The target is a PAS domain-containing protein from Dongia sp., and the sequence used here may be just one domain of it. The site lies where a helical stretch, running through W43, P48, T49, P52 and P56, meets strand residues such as V60, R73 and L74 and a further helix bearing T77 and E81. It offers a mix of nonpolar, polar and charged groups.

Target sequence: MSGQTQHQVLRRETDVSRIASAVIRGVDAYWQSKRRGEALPSWSDIDPTEIPTLLPNLIVAGIEHDPLHIYYRLAGTLIVEFRGEITGHYLGQVPWSSPTGQANAREAFERVIASRAPLFGEVNIITTSGAPRRLFTGIWPLVRPADGVVDRCLAAEDYGDLTRADLA

The binder is a helical minibinder of 86 residues, and at the outset the model cannot place it on the target with confidence.

Starting design: MTKKELLKELKKISKEIDKLIEELEKKKKKKAARIAKFMSLILKTAINFLEENLEEGDPEDEEVLDEPLMDLIKDFKQFKEEVKKN

Computed backbone of the complex, before any changes:
């Protein structure tokens, strides 16, 4: 029986080296490799054939402006396993996710969009089974080449720390 | 091969794995079925991401070479052969 998850932000980080997650570091290294000088990557620069083992941990969000809306376009299999099928929902309108958790996620996306730089984090959640879990997060901006507007974000969630804590 | 050709191959393999999962469940081979289900979910995620990628780009100009996804495809095919030997 699923219930509302709880979401407590432990910290936000701008320096990926402060995040103990091979998944988050792997996505960051990949995103950094797609930059061209100071230019941010576009969605077309992201090639799924290069990172198949990271895809289960990824979310692709579409960013609509004026007003700002965040739309879940794709979610990897691990995201669906722990968060449900969020694809096709706007952030803030996922019925099984807590209002506080969705507000925390929106704040993180807003910071990435405004800063045009990645944002990382560590959060505690309460899963649908009622167990606490620690996860690491990352959000990366992607731009439309024509005008440089942030039109998508990659996001990643690493549940690996949950595995160690849950099994102990 | 091109990304469009790769997408066709991934979809074909995905259908084959889904059928294999049904057969493994009928034969009550739980461990093999669980492995096949995980591969199917990774493959379906890859299909969805590649489809989204192709809508934005020009994939006909780009050949897919020694990419990690090609190695994963080889692993899926090898798994399918191993399971069918028994």
């Amino acid at each position: 029986m699923s219930g509302q998850t709880q979401h407590q932000v432990l910290r936000r980080e701008t320096d990926v080296s402060r995040i103990a997650s091979a998944v988050i570091r792997g996505v960051d290294a990949y995103w950094q490799s797609k930059r061209r000088g100071e230019a941010l990557p576009s969605w077309s620069d992201i090639d799924p054939t290069e990172i198949p083992t990271l895809l289960p941990n990824l979310i692709v969000a579409g960013i609509e402006h004026d007003p700002l809306h965040i739309y879940y376009r794709l979610a990897g299999t691990l995201i669906v396993e722990f968060r449900g099928e969020i694809t096709g929902h706007y952030l803030g309108q996922v019925p099984w996710s807590s209002p506080t958790g969705q507000a925390n996620a929106r704040e993180a996306f807003e910071r990435v969009i405004a800063s045009r730089a990645p944002l990382f984090g560590e959060v505690n959640i309460i899963t649908t089974s009622g167990a606490p879990r620690r996860l690491f997060t990352g959000i990366w901006p992607l731009v439309r080449p024509a005008d440089g507007v942030v039109d998508r974000c990659l996001a990643a969630e690493d549940y690996g720390d949950l595995t160690r804590a849950d099994l102990a | 091969m091109t990304k469009k050709e790769l997408l066709k191959e991934l979809k074909k393999i995905s259908k084959e794995i889904d059928k294999l999962i049904e057969e493994l469940e009928k034969k009550k081979k739980k461990k093999a079925a669980r492995i096949a289900k995980f591969m199917s979910l990774i493959l379906k995620t890859a299909i969805n991401f590649l489809e989204e990628n192709l809508e934005e780009g020009d994939p006909e100009d780009e050949e897919v070479l020694d990419e990690p996804l090609m190695d994963l495809i080889k692993d899926f095919k090898q798994f399918k052969e191993e399971v069918k030997k028994n």

Binding was never measured: every structure and effect described here comes from a structure prediction model. Each step makes one or more substitutions in the running best and is compared with it. Substitutions always refer to binder residues.

The first step, L41->S/E62->N, comes out behind in the prediction. It trades a leucine in the second helix for a small polar residue and removes a negative charge from a loop. Neither version has a reliable placement, so contacts cannot explain the loss, and the starting design stays.

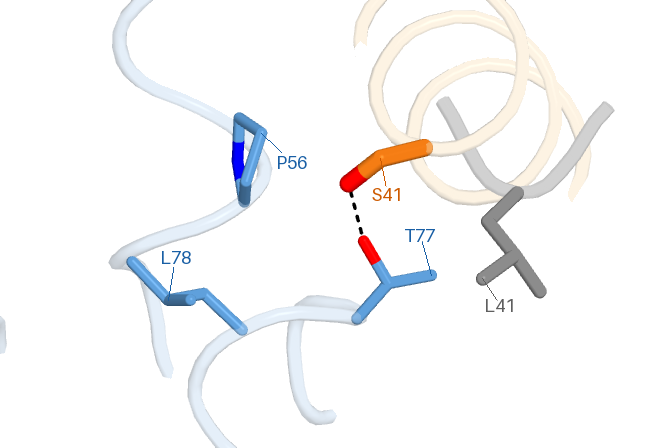
L41->S near target P56, T77 and L78, with the old side chain in gray, the new one in orange and the target's residues in blue. Each close-up shows one of several predicted models, with close polar atoms joined by dashes; some don't hold up in repeat predictions, and the text doesn't count them.

P68->M, in the third helix, also falls behind. A rigid proline gives way to a flexible side chain, but with the docking still uncertain, no particular interaction can be blamed.

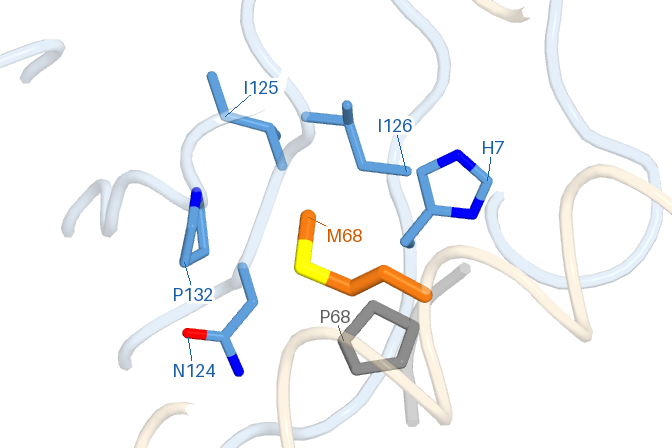
P68->M, with the old binder laid onto the new pose, near target H7, N124, I125, I126 and P132.

With E52->H, in the second helix, the prediction is about level. Exchanging the acid for a small aromatic ring leaves the binder without a settled position, and the change is not kept.

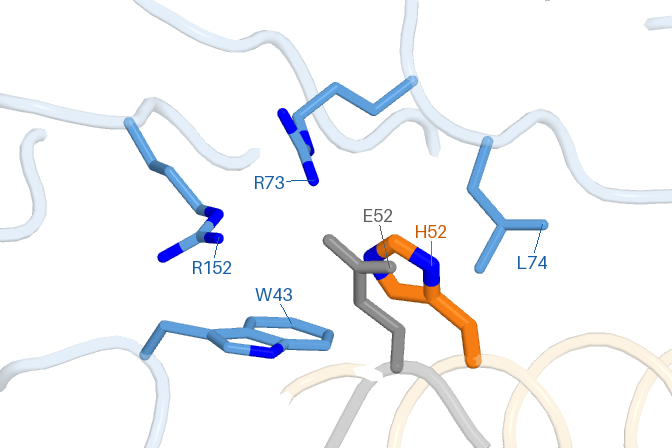
E52->H beside target W43, R73, L74 and R152.

E52->Y comes out ahead, and the model now places the binder with confidence. The tyrosine rests against target W43, V60, R73 and L74 and forms a hydrogen bond to target R152. Its broad ring can cover nonpolar surface while the hydroxyl reaches a polar partner. Histidine is also aromatic, so the tyrosine's greater size and reach probably matter. This becomes the running best.

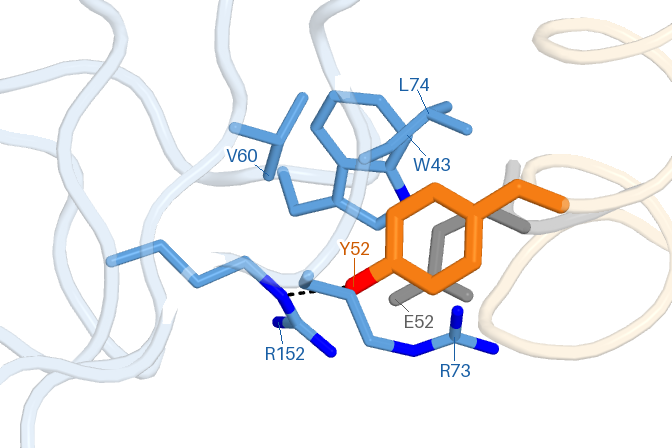
E52->Y among target W43, V60, R73, L74 and R152.

One turn along the helix, E56->W lands behind in the prediction. The glutamate had formed a salt bridge with target R152, and with tryptophan the whole placement becomes doubtful. The arginine seems better served by an opposite charge than by another large ring, so E56 stays.

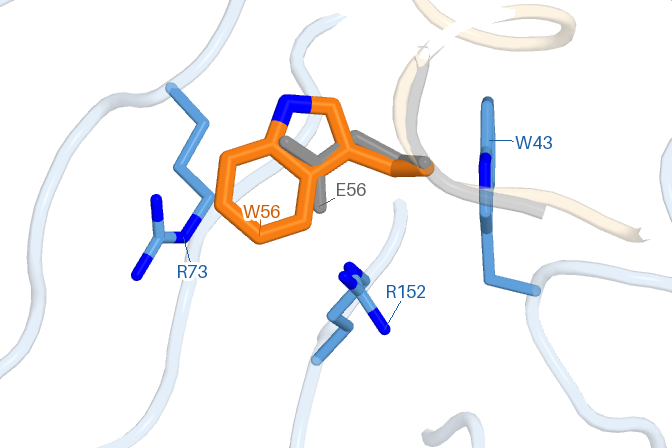
E56->W near target W43, R73 and R152.

The loop substitution E67->N moves the design ahead. The glutamate touched target T49 but sat close to the target's own acids, D47 and E50. Asparagine keeps the T49 contact without the charge, which plausibly relieves repulsion. It is carried forward, even though binder E55 loses its salt bridge with target R73 and binder L72 loses contact with target P52.

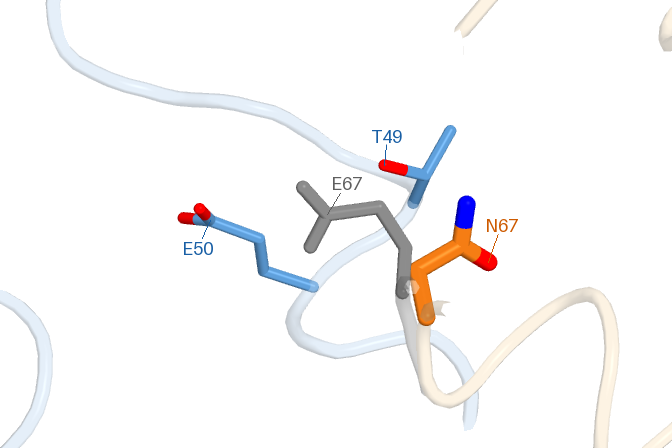
E67->N next to target T49 and E50.

F49->L/P68->A comes out far behind. Binder F49 had nestled among target P48, L55, L58, V60 and L74, while binder P68 lay against target E50 and P52. With both side chains made smaller, the model no longer finds a dependable arrangement. Lost packing is a likely cause, but the two effects cannot be separated, and both substitutions are dropped.

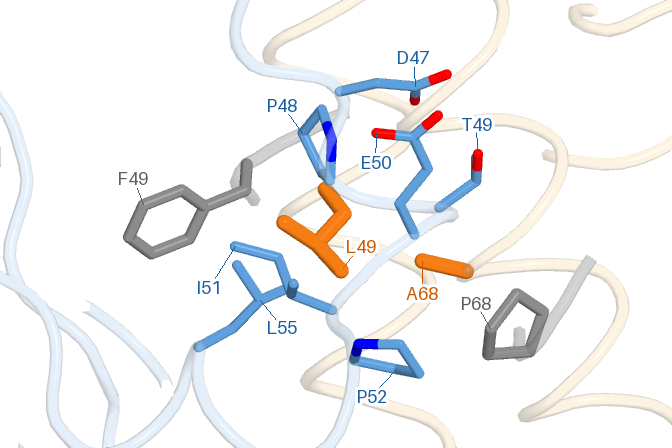
F49->L/P68->A, with the variant laid onto the earlier design's pose, near target P48, E50, P52 and L55.

The prediction puts S40->M/L41->R ahead. Position 40 has no consistent contact with the target as either serine or methionine. At 41, leucine had touched target P56, T77 and L78, with a backbone hydrogen bond to T77. Arginine retains that bond and the P56 and L78 contacts, and adds a salt bridge to target E81: its long stem can serve as nonpolar surface while its tip pairs with the acid.

Elsewhere, binder E55 and L72 regain their lost contacts, binder T45 trades its hydrogen bonds to target T77 for simple packing, and binder E56 loses a salt bridge to target R73. The new E81 pairing is an appealing explanation, though this step does not isolate it. Both substitutions join the running best.

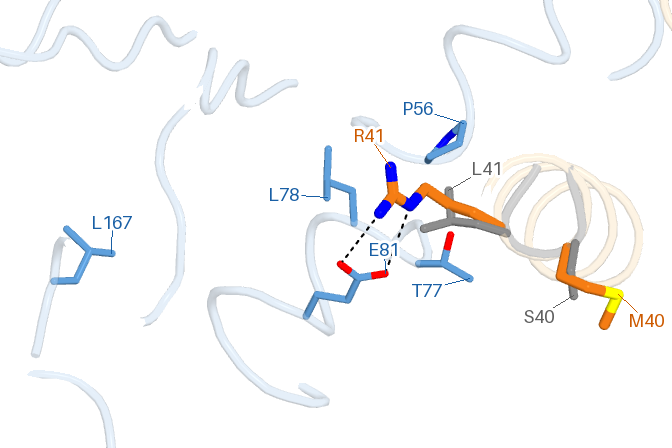
S40->M/L41->R, with target P56, T77, L78, E81 and L167.

L6->Q, in the first helix, finishes behind. Both residues only graze target T49, so the direct contact explains little. Other contacts shift: binder T45 returns to hydrogen bonding with target T77 and binder L50 meets target T49, while binder R41 leaves target L78 and binder I42 leaves target P52. A polar residue here may disturb how the binder's own helices fit together. Leucine is retained.

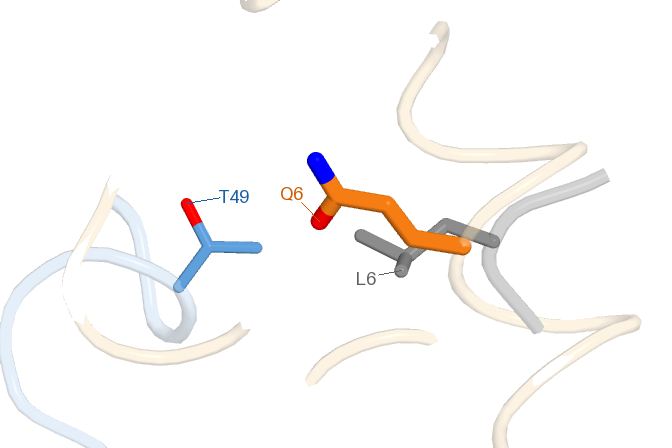
L6->Q near target T49.

L69->Q, in the third helix, drops far behind in the prediction. The leucine had pressed against target T49 and P52, with a hydrogen bond between its backbone and that of T49. Glutamine has the same backbone groups, yet the binder loses its confident placement. This suggests that the nonpolar side chain helps seat the backbone where it can make the bond.

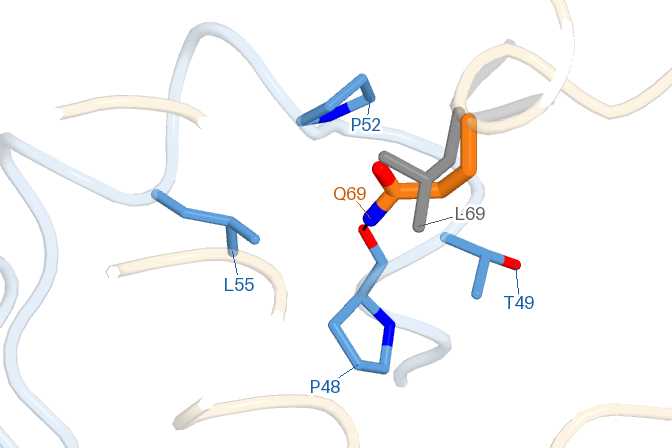
L69->Q beside target P48, T49, P52 and L55.

Trimming a single carbon with I42->V leaves the design behind the running best. Valine still touches target P52, as isoleucine did, and binder T45 again switches from packing to hydrogen bonding with target T77. The contacts give no clear reason for the loss, although the shorter side chain may fill the space less well. Isoleucine stays.

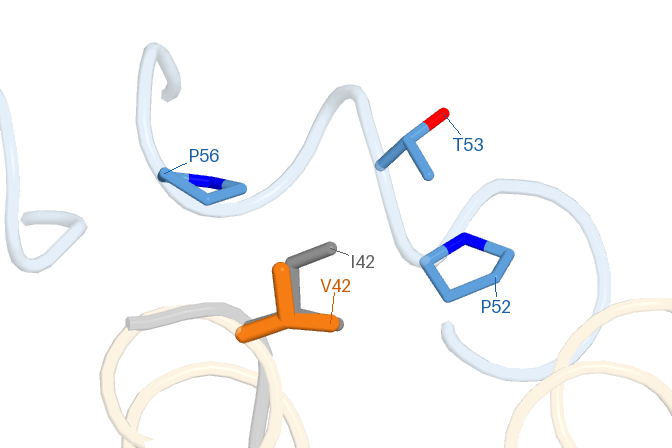
I42->V facing target P52, T53 and P56.

N48->K/F49->M comes out far ahead in the prediction. The asparagine had scarcely reached target L74. Lysine lies along it, donates a hydrogen bond to the backbone of target A75 and forms a salt bridge with target E85. Methionine keeps the phenylalanine's contacts with target P48, L55 and L74, gives up L58 and V60, and gains W43.

The surrounding interface adjusts too. Binder F38 and I42 reach target T53, and binder R41 lies closer along target E81, while binder T45 loses packing with target P56 and T77 and binder Y52 with target V60. Lysine's reach and methionine's flexibility may both help, but neither was tried alone. The pair is carried forward.

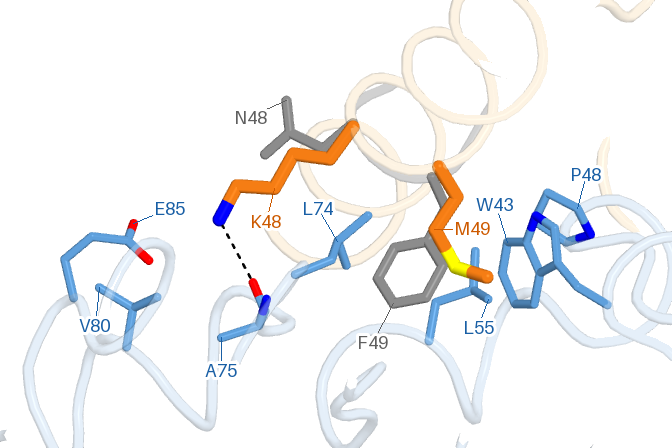
N48->K/F49->M among target W43, P48, L55, L74, A75 and E85.

Reversing a charge in the first helix with K19->E makes no real difference to the prediction. Neither residue holds a lasting contact with the target, which fits that outcome. Binder K44 and L72 lose touch with target T77 and P52, respectively, at no evident cost. The running best is unchanged.

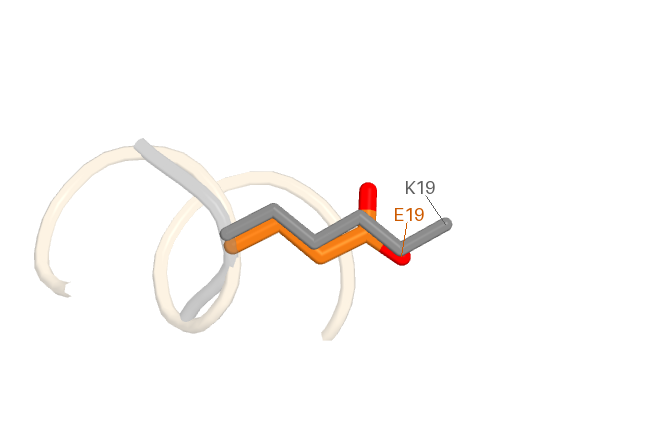
K19->E, with no target residue close enough to be drawn.

L6->Y comes out roughly even and is not adopted. Tyrosine, like leucine, only brushes target T49, and binder F38 loses its contact with target T53. Taken with the glutamine result, this hints that position 6 needs some hydrophobic bulk, perhaps for the binder's own fold.

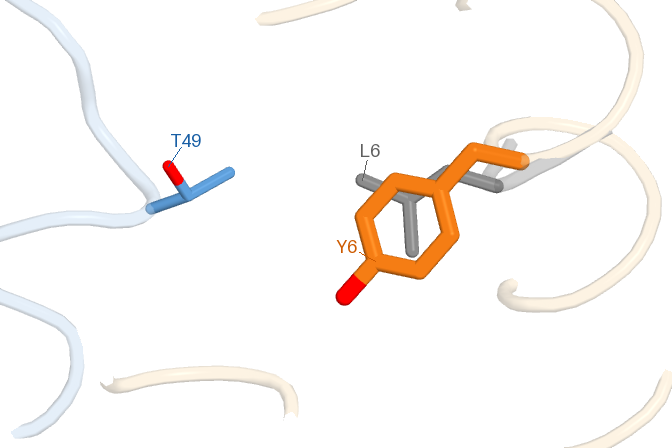
L6->Y near target T49.

With L69->N, the prediction falls far behind. The leucine's packing against target T49 and P52 and its backbone bond to T49 give way to an uncertain pose. Amides of two different lengths have now fared alike, which points to polarity as the likely problem. L69 remains.

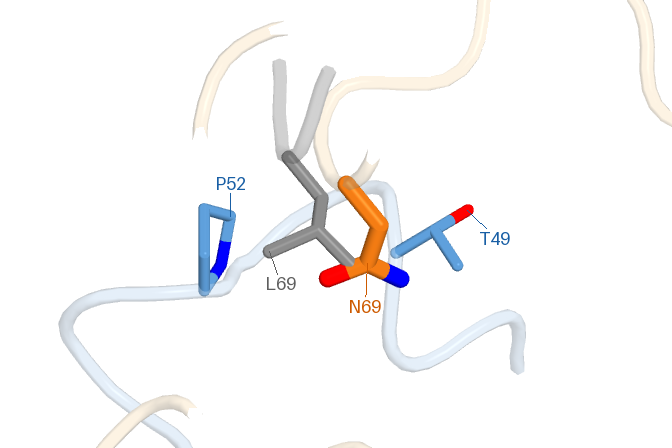
L69->N beside target T49 and P52.

R41->I ends up far behind as well. Isoleucine keeps the contact with target P56 and the backbone bond to target T77, and picks up target L78, but it cannot form arginine's salt bridge with target E81. Binder T45 gains target P56, while binder F38, I42 and K48 lose packing against target T53, P56 and L74, respectively. Since only position 41 changes, this supports the inference that arginine's length and charge matter here.

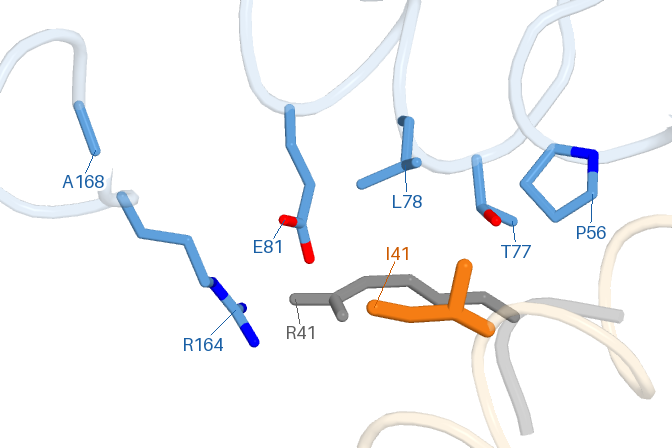
R41->I near target P56, T77, L78 and E81.

The best design overall is the one reached with N48->K/F49->M, carrying S40->M/L41->R/N48->K/F49->M/E52->Y/E67->N relative to the start. It comes out far ahead of the starting design, with a confidently predicted interface.

Final design: MTKKELLKELKKISKEIDKLIEELEKKKKKKAARIAKFMMRILKTAIKMLEYNLEEGDPEDEEVLDNPLMDLIKDFKQFKEEVKKN

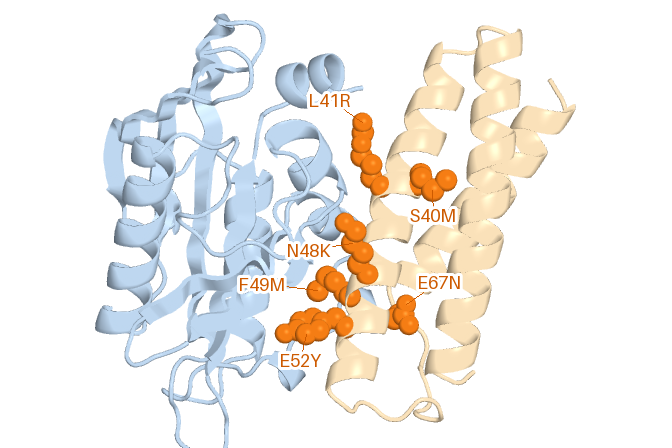
The final complex, with the target in pale blue, the binder in pale orange and the side chains that differ from the start as orange spheres.

For this target, the predictions favor a binder helix that covers the nonpolar patch around target W43, P48, L55 and L74 and meets the charges at its edges. At binder position 52 they favor tyrosine, whose ring packs while its hydroxyl reaches target R152, with a nonpolar residue such as methionine at 49. Long, positive side chains at 41 and 48 pair with target E81 and E85, though the support for K48 and M49 is shared. Glutamates at 55 and 56 face target R73 and R152. Around target P52, the predictions favor isoleucine at binder 42 and leucine at 69, whose backbone bonds to target T49, with a neutral residue at 67.

They disfavor an acid near target D47 and E50, polar amides at binder 69, glutamine at 6, and shrinking position 42 or positions 49 and 68 together. They also disfavor giving up the salt bridges at 41 and 56 for hydrophobic side chains.